The binder covers a surface of the ribonuclease P protein component from Chitinophagaceae where a helix lies beside a β-sheet. Hydrophobic side chains form the middle of this surface, and lysines and arginines line much of its rim. The starting design, a 75-residue minibinder, meets it mainly through helices 3 and 4.

Target: MQEAFLLLRQSNTIRQYTYHKKEKLKKRKDIETLFKEGKTFGAYPLRVYYRVEVPEGNGGIELQAGVSVSKKYFKRAVDRNRIKRLLREGYRLQKGGLVLALQTKGVTVHLFIIFTGKELPSFEEVKTKLKTVLQRLEKEICTT

Starting design: NRKVEELYKAILAAKDSEEDEEKIMEEVEKFSKEERRELLVMLMEYMMYYGDGEVGEVLENVFMELLEEYEEENQ

In silico complex, binder last:
């Protein structure tokens, strides 16, 4: 939880303090491109949306991540919140390699991880799949 | 679109309650598909760039509903 807060705040702080109506419009277009042209992949029970960009000037946070749970199979908020906590913890413990790769390449990644599974996962299942997701992103960043 | 921006602001201000979520979803159902997509983009932008890492349940639930609808329509 707190690490995700810090990452989001650092990015928002840096970008908001530059004078940038044009940059806000660019960000919205990039998000629409994300939905239409799909930097996305599946690693069941996770679905991942991501975008890689080269920061301008003294760019902010190198890695931003959000998590969510589909309501399709989990009608109770307590179950969705439990899954989100598992995702955040698994991400926190394993993001180090991806952070290093982003820093080496000088890029920023915006990441959005969605749990689409039908059953409550164990933490080990979440941790294993997040490792796969993060390693795949590392490979994609290093080959570009 | 002013109608989308007004609902977006209402979502940001909403309490984490089923009543607030239901009222907001009723308004979303009145939106065209284009308006729903505009709202989806605004909610994702908020979650990625402006949230302090703890978004309200109403915002997240509306976002997930719109995202799932978008994915079903664009298979």
């Amino acid at each position: 939880m707190q690490e995700a807060f810090l990452l989001l705040r650092q990015s928002n702080t840096i970008r908001q303090y530059t004078y940038h109506k044009k940059e806000k419009l660019k960000k919205r277009k990039d998000i629409e491109t994300l939905f239409k042209e799909g930097k996305t992949f599946g690693a069941y029970p996770l679905r991942v949306y991501y975008r890689v960009e080269v920061p301008e000037g003294n760019g902010g946070i190198e890695l931003q991540a959000g998590v969510s749970v589909s309501k399709k199979y989990f009608k109770r908020a307590v179950d969705r919140n439990r899954i989100k906590r598992l995702l955040r913890e698994g991400y926190r413990l394993q993001k180090g390699g991806l952070v290093l790769a982003l820093q080496t390449k000088g890029v920023t990644v915006h990441l959005f991880i969605i749990f689409t599974g039908k059953e409550l996962p164990s933490f080990e299942e979440v941790k294993t799949k997040l490792k796969t997701v993060l390693q795949r992103l590392e490979k994609e960043i290093c080959t570009t | 679109n002013r109608k989308v921006e007004e609902l977006y602001k209402a979502i940001l201000a909403a309490k984490d309650s089923e009543e607030d979520e239901e009222k907001i979803m009723e308004e979303v159902e009145k939106f065209s598909k284009e308006e729903r997509r505009e709202l989806l983009v605004m909610l994702m932008e908020y979650m990625m760039y402006y949230g302090d890492g703890e978004v309200g349940e109403v915002l997240e639930n509306v976002f997930m509903e719109l995202l799932e609808e978008y994915e079903e329509e664009n298979q």

At the outset, binder Leu40, Val41 and Met44 cover target Ile31 and Phe35, while binder Met47, Phe63 and Met64 lie over Phe112 and Ile114 in the target's sheet. Binder glutamates pair with target Arg28, Arg47, Lys71 and Lys84. All structures and changes in binding described here come from computation, not from experiment. Each design is compared with the reference, the best design up to that point, and every replacement is made in the binder.

## Design 1: position 34

Glu34→Lys leaves predicted binding about the same. Neither side chain at this helix 3 position keeps a steady contact with the target, although the binder settles somewhat differently. The charge reversal is probably too far from the interface to matter, and the starting design remains the reference.

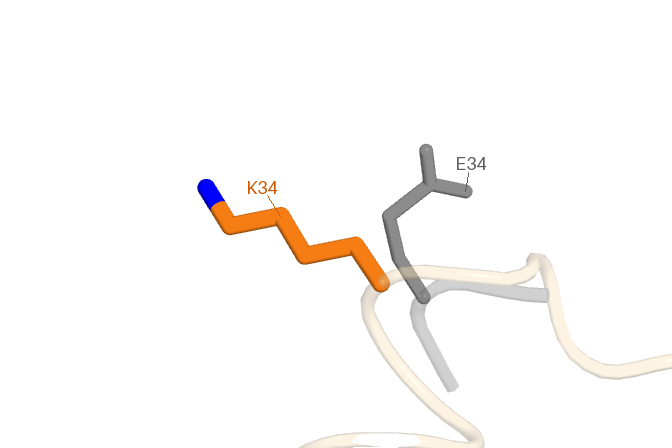
Glu34→Lys, with no target residue near enough to draw; close-ups show the old side chain in gray, the new one in orange and target residues in blue. Dashes in these pictures mark polar contacts in a single prediction; some don't hold up in repeat predictions, and the text doesn't count them.

## Design 2: position 48

Met48→Gln is predicted to diminish binding sharply and is dropped. In the reference, this helix 3 methionine rests against His110 in the target's sheet. The variant cannot be placed on the target with confidence, so its contacts are unknown. One plausible reading is that a polar amide is poorly tolerated where the thioether lay.

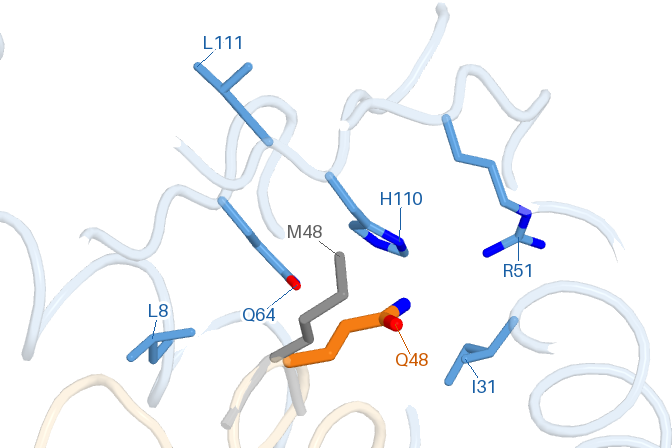
Met48→Gln, overlaid on the earlier design's pose, with target Ile31, Arg51, Gln64 and His110.

## Design 3: position 47

Met47→Gln scores level with the reference and is not kept. Glutamine leans on target Phe112 as methionine did, which suggests that this helix 3 site accepts some polarity. As the binder moves, its Met48 exchanges target His110 for Ile31 and Gln64, and its Glu5 gains a salt bridge to Arg28. Binder Tyr49 loses its hydrogen bond to Arg51 and its packing with His110.

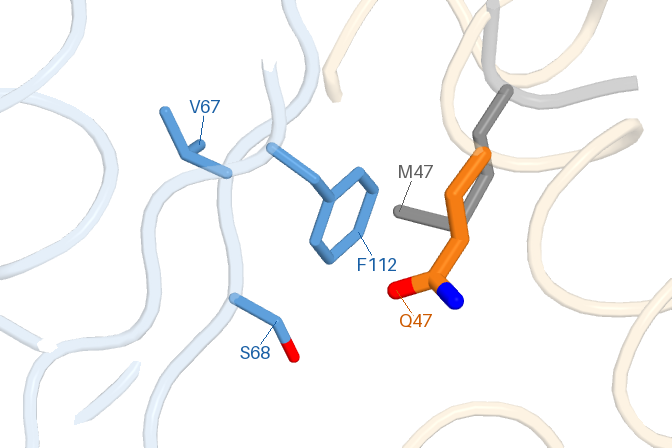
Met47→Gln beside target Val67, Ser68 and Phe112.

## Design 4: position 40

Leu40→Trp gives a predicted loss. The helix 3 leucine sits against target Phe35, whereas the tryptophan variant has no reliable modelled placement. The indole may be too bulky for the space beside that ring, though no contacts are available to confirm this. Leucine stays.

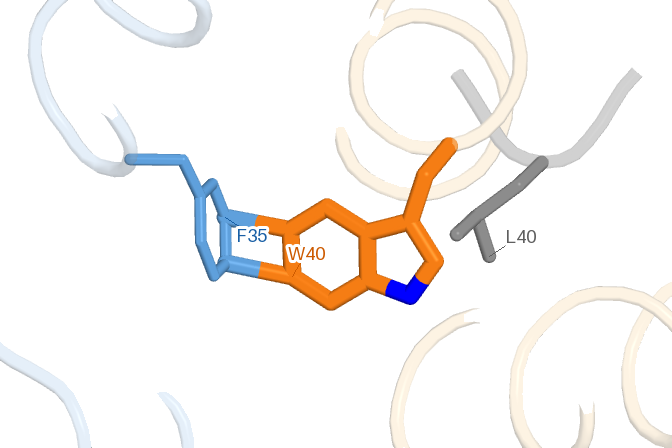
Leu40→Trp next to target Phe35.

## Design 5: position 50

Tyr50→Lys makes no appreciable difference to predicted binding. The tyrosine, late in helix 3, only grazes target Lys24, and lysine finds no lasting partner. There appears to be little to lose at this peripheral site, and the reference is unchanged.

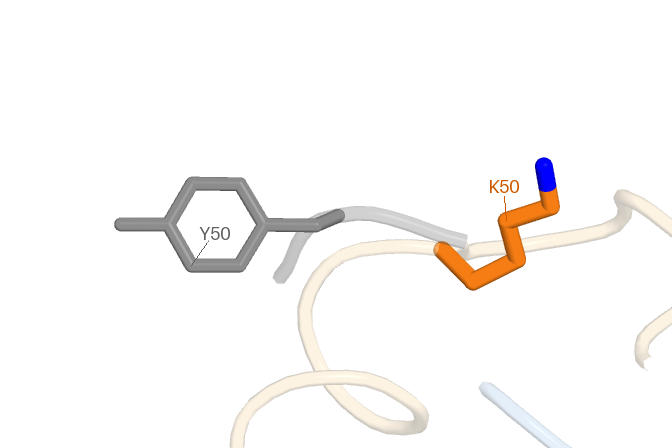
Tyr50→Lys, with the old binder overlaid on the new pose and no target residue close enough to show.

## Design 6: position 52

With Asp52→Ser, predicted binding is essentially unchanged. The residue lies in the loop between helices 3 and 4, and neither version engages the target steadily. A change in the binder's position brings its Glu38 against target Arg28, without evident benefit. Aspartate is retained.

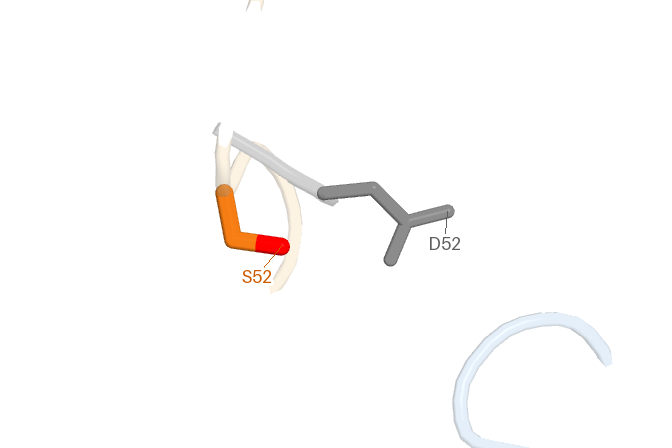
Asp52→Ser, with the old binder superposed on the new pose and no target residue within drawing range.

## Design 7: position 41

Val41→Phe scores about the same as the reference. Valine, in helix 3, touches target Ile31 and Glu32, while phenylalanine keeps only Ile31. The binder adjusts, and its Met48 reaches target Arg51. The larger side chain seems to be accommodated without covering more of the target helix, so it is not carried forward.

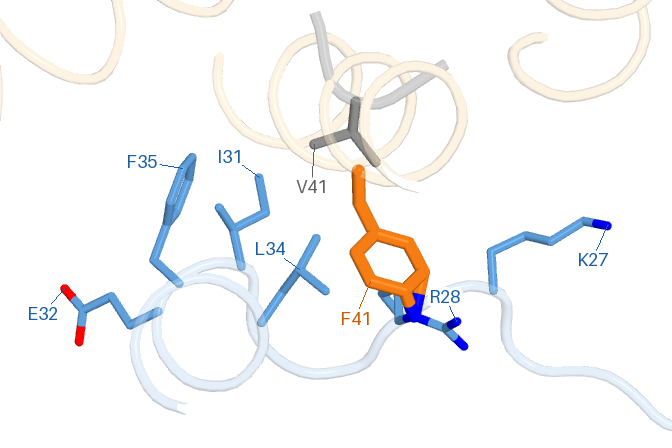
Val41→Phe facing target Arg28, Ile31, Glu32 and Phe35.

## Design 8: position 44

Met44→Ile is predicted to diminish binding. From the middle of helix 3, methionine spans target Ile31 and Phe35; with isoleucine, the arrangement of the complex is uncertain. Both residues are hydrophobic, so shape is the likelier cause: a shorter, β-branched side chain may not follow this surface as flexible methionine does. Methionine stays.

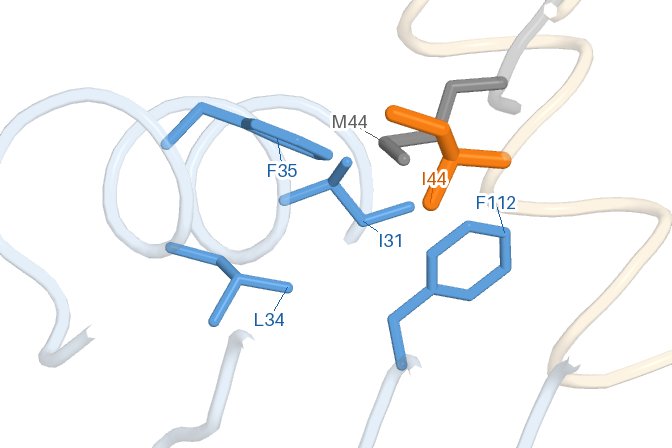
Met44→Ile with target Ile31, Leu34, Phe35 and Phe112.

## Design 9: position 57

Glu57→Tyr yields neither a predicted gain nor a loss and is set aside. The helix 4 glutamate just brushes target Ala77, whereas tyrosine lies against both Ala77 and Arg80. The binder repositions, bringing its Met48 to target Ile31 and Gln64 and its Tyr49 to Gln64. However, binder Glu60 loses its hydrogen bond to Ser68, and Tyr49 loses its bond to Arg51 and its packing with His110. These changes may offset one another.

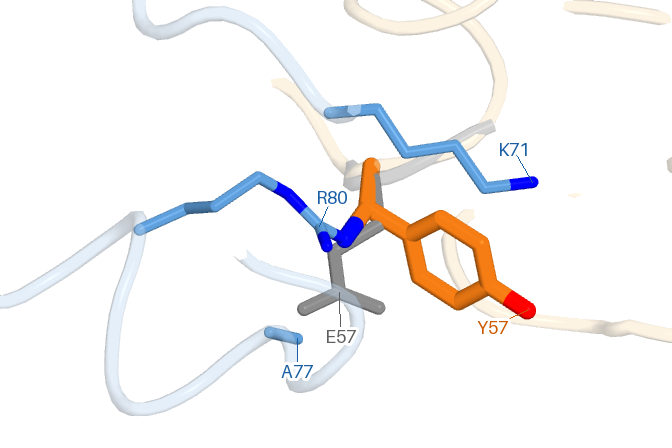
Glu57→Tyr near target Lys71, Ala77 and Arg80, with the old binder overlaid on the new pose.

## Design 10: position 61

Asn61→Trp leaves predicted binding where it was. Both side chains extend from helix 4 to Lys71 in a target loop, so the indole finds no additional partner. The binder again shifts, with its Tyr49 trading the Arg51 hydrogen bond and His110 packing for contact with target Gln64. Extra bulk at this edge seems to add little, and asparagine remains.

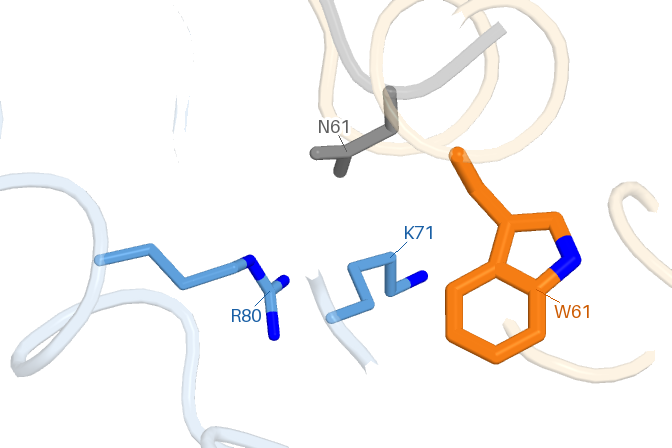
Asn61→Trp alongside target Lys71 and Arg80.

## Design 11: position 63

Phe63→Tyr scores below the reference and is discarded. The helix 4 phenylalanine meets target Phe112, and the variant gives no trustworthy model of the complex. Because the residues differ only by a hydroxyl, that group presumably fits poorly at this hydrophobic contact.

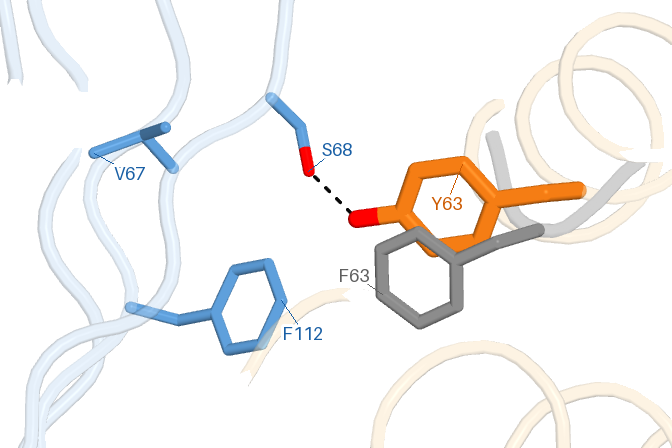
Phe63→Tyr with target Val67, Ser68 and Phe112.

## Design 12: position 37

Arg37→Phe is predicted to boost binding. Arginine, early in helix 3, has no stable contact with the target, while phenylalanine lies against target Glu32 and Phe35. The ring probably extends the hydrophobic cover that binder Leu40 and Met44 give to Phe35. Removing a positive charge near a basic target could also contribute. This design becomes the reference.

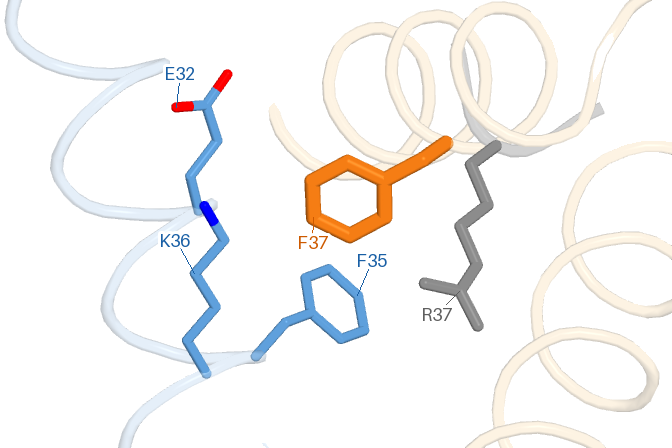
Arg37→Phe beside target Glu32, Phe35 and Lys36.

## Design 13: position 46

Tyr46→Ser produces a predicted loss and is not kept. Neither residue holds a steady target contact, so direct interactions do not explain the result. Elsewhere, binder Tyr49 loses its packing with target His110 and the backbone of binder Gly53 loses a hydrogen bond to Arg88, although binder Met48 and Glu57 gain contacts. The tyrosine may help support the end of helix 3 and the following loop.

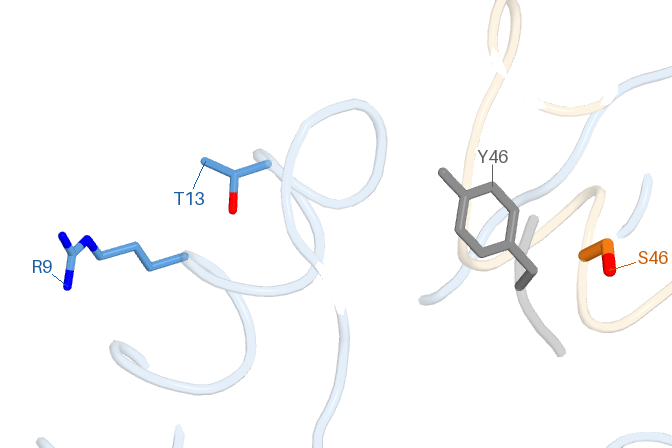
Tyr46→Ser with target Arg9 and Thr13.

## Design 14: position 40

Leu40→Ile scores below the reference. Isoleucine still touches target Phe35, and binder Glu57 gains contact with Ala77, so the contacts offer no clear explanation. Branching close to the backbone may fit less well or be less favorable in the helix. Taken with the tryptophan result, this suggests a preference for the size and shape of leucine, which is retained.

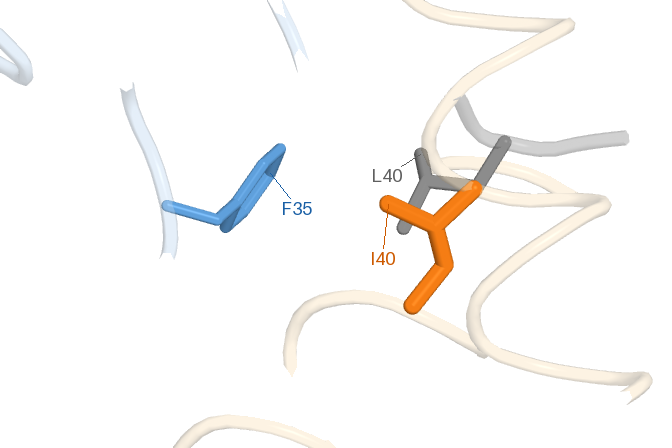
Leu40→Ile against target Phe35.

## Design 15: position 37

Phe37→Met has little effect on predicted binding. Methionine keeps the contact with target Phe35 but not with Glu32. Binder Met48 moves from target His110 to the target's Tyr49, and the bond from binder Gly53 to Arg88 is lost, among other rearrangements. Hydrophobic contact with Phe35 thus seems more important here than aromaticity. Phenylalanine stays in the reference.

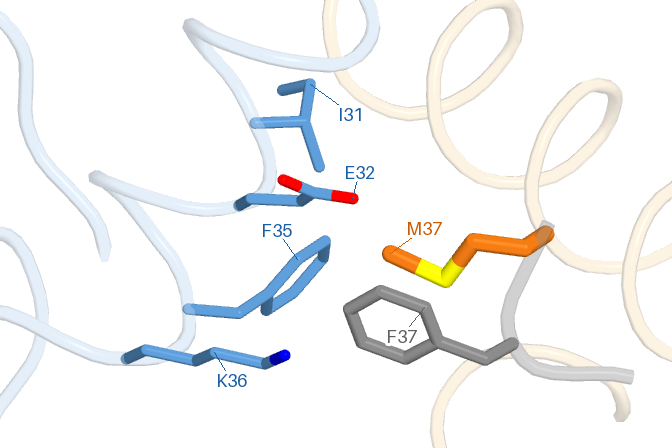
Phe37→Met with target Ile31, Glu32, Phe35 and Lys36.

## Design 16: position 48

Met48→Ile brings a predicted gain and becomes the reference. Where methionine rested on target His110, isoleucine sits against Gln64 and Phe112. The binder reseats: its Tyr49 exchanges His110 packing for Gln64, its Leu67 reaches Ile114, and its Glu71 presses against the target's Tyr49. A compact nonpolar side chain appears to fit the sheet better, consistent with the large predicted loss for polar glutamine at this position.

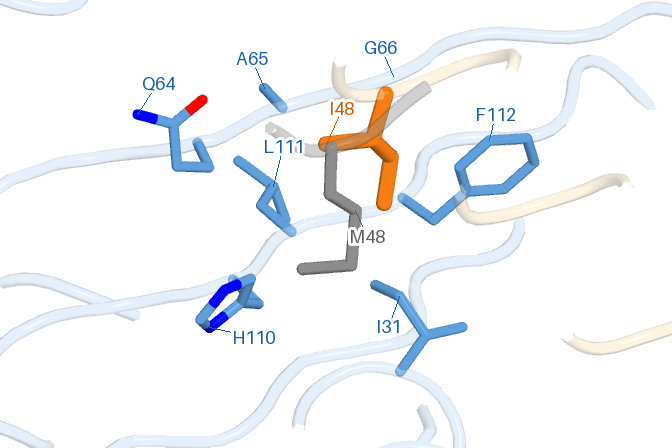
Met48→Ile among target Ile31, Gln64, His110 and Phe112.

## Design 17: position 49

Tyr49→Phe is predicted to diminish binding. The binder's tyrosine, in helix 3, contacts target Lys27, Ile31 and Gln64 and forms a hydrogen bond with His110. Phenylalanine touches the same residues but cannot make that bond. Binder Glu45 also loses contact with Ile31, while Tyr50 reaches target Lys24. The missing hydroxyl may be costly in these surroundings, and the reference stands.

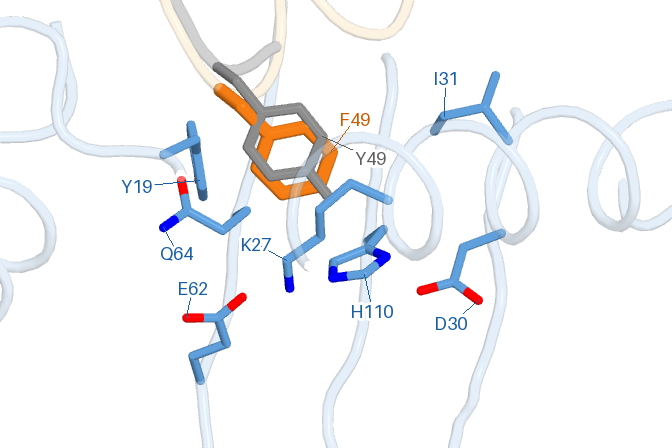
Tyr49→Phe with target Lys27, Ile31, Gln64 and His110.

## Design 18: position 63

Phe63→Tyr, now made alongside Phe37 and Ile48, scores far below the reference. The tyrosine forms a hydrogen bond with target Ser68 but gives up the contact with Phe112. The binder is displaced: its Leu40 and Val41 leave target Phe35, and its Glu21 loses the salt bridge to Lys71. New contacts, including binder Ile48 with target Leu25 and Gly66, evidently do not compensate. As before, the hydroxyl seems incompatible with the hydrophobic center, and phenylalanine stays.

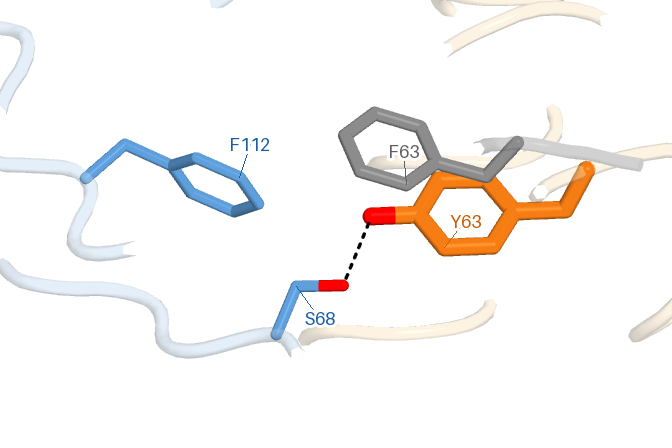
Phe63→Tyr near target Ser68 and Phe112.

## Design 19: positions 45 and 49

Glu45→Ala + Tyr49→Phe is predicted to boost binding and becomes the reference. Glutamate, in helix 3, touched target Lys27, Arg28 and Ile31 and formed a salt bridge with Arg28. Alanine keeps only the packing with Arg28 and Ile31. Phenylalanine again contacts Lys27, Ile31, Gln64 and His110 without the hydrogen bond.

Since Tyr49→Phe alone gave a predicted loss, alanine is what changes the result. It was never tried alone, however, so it may either outweigh that loss or act together with phenylalanine. A small, helix-favoring residue could allow a closer nonpolar fit around target Ile31. In this model, target Arg28 forms a salt bridge with binder Glu5.

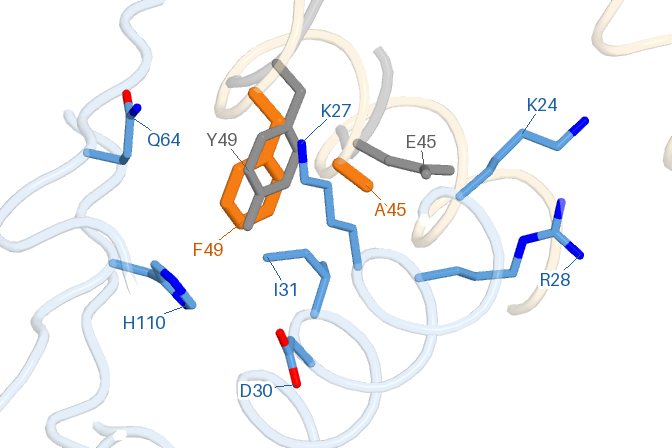
Glu45→Ala + Tyr49→Phe with target Lys27, Arg28, Ile31, Gln64 and His110.

## Final design

The last reference is the best design overall and carries Arg37→Phe + Glu45→Ala + Met48→Ile + Tyr49→Phe, all in helix 3. It scores far above the starting design, and its interface is modelled with confidence.

Final design: NRKVEELYKAILAAKDSEEDEEKIMEEVEKFSKEERFELLVMLMAYMIFYGDGEVGEVLENVFMELLEEYEEENQ

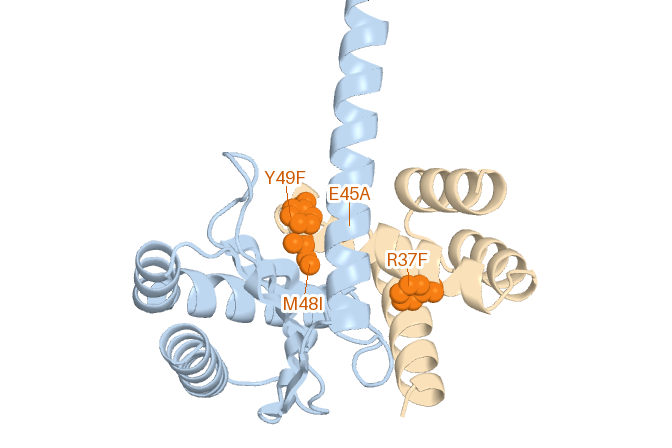
The whole final complex, with the target in pale blue, the binder in pale orange and the side chains that differ from the start as orange spheres.

## What the predictions favor

The predictions favor closely fitted hydrophobic side chains over target Ile31, Phe35, Phe112 and Ile114. Around Phe35, the binder does best with phenylalanine or methionine at 37, leucine at 40 and methionine at 44. Over the sheet, isoleucine at 48 and phenylalanine at 63 are preferred, with Met64 and Leu67 covering Ile114. Near Ile31, alanine at 45 with phenylalanine at 49 is favored as a pair; when 45 is glutamate, tyrosine is the better choice at 49.

At the rim, binder Glu5, Glu21, Glu60 and Glu71 pair with target Lys24 and Arg28, Lys71, Lys84 and Arg47, respectively. These glutamates suit the basic surface, although none was varied. Binder positions 34, 41, 47, 50, 52, 57 and 61 tolerate the replacements tried, with no predicted gain.

The predictions argue against glutamine at 48, tyrosine at 63, tryptophan at 40 and isoleucine at 40 or 44. They also disfavor trimming Tyr46 to serine, even though that residue makes no steady contact with the target.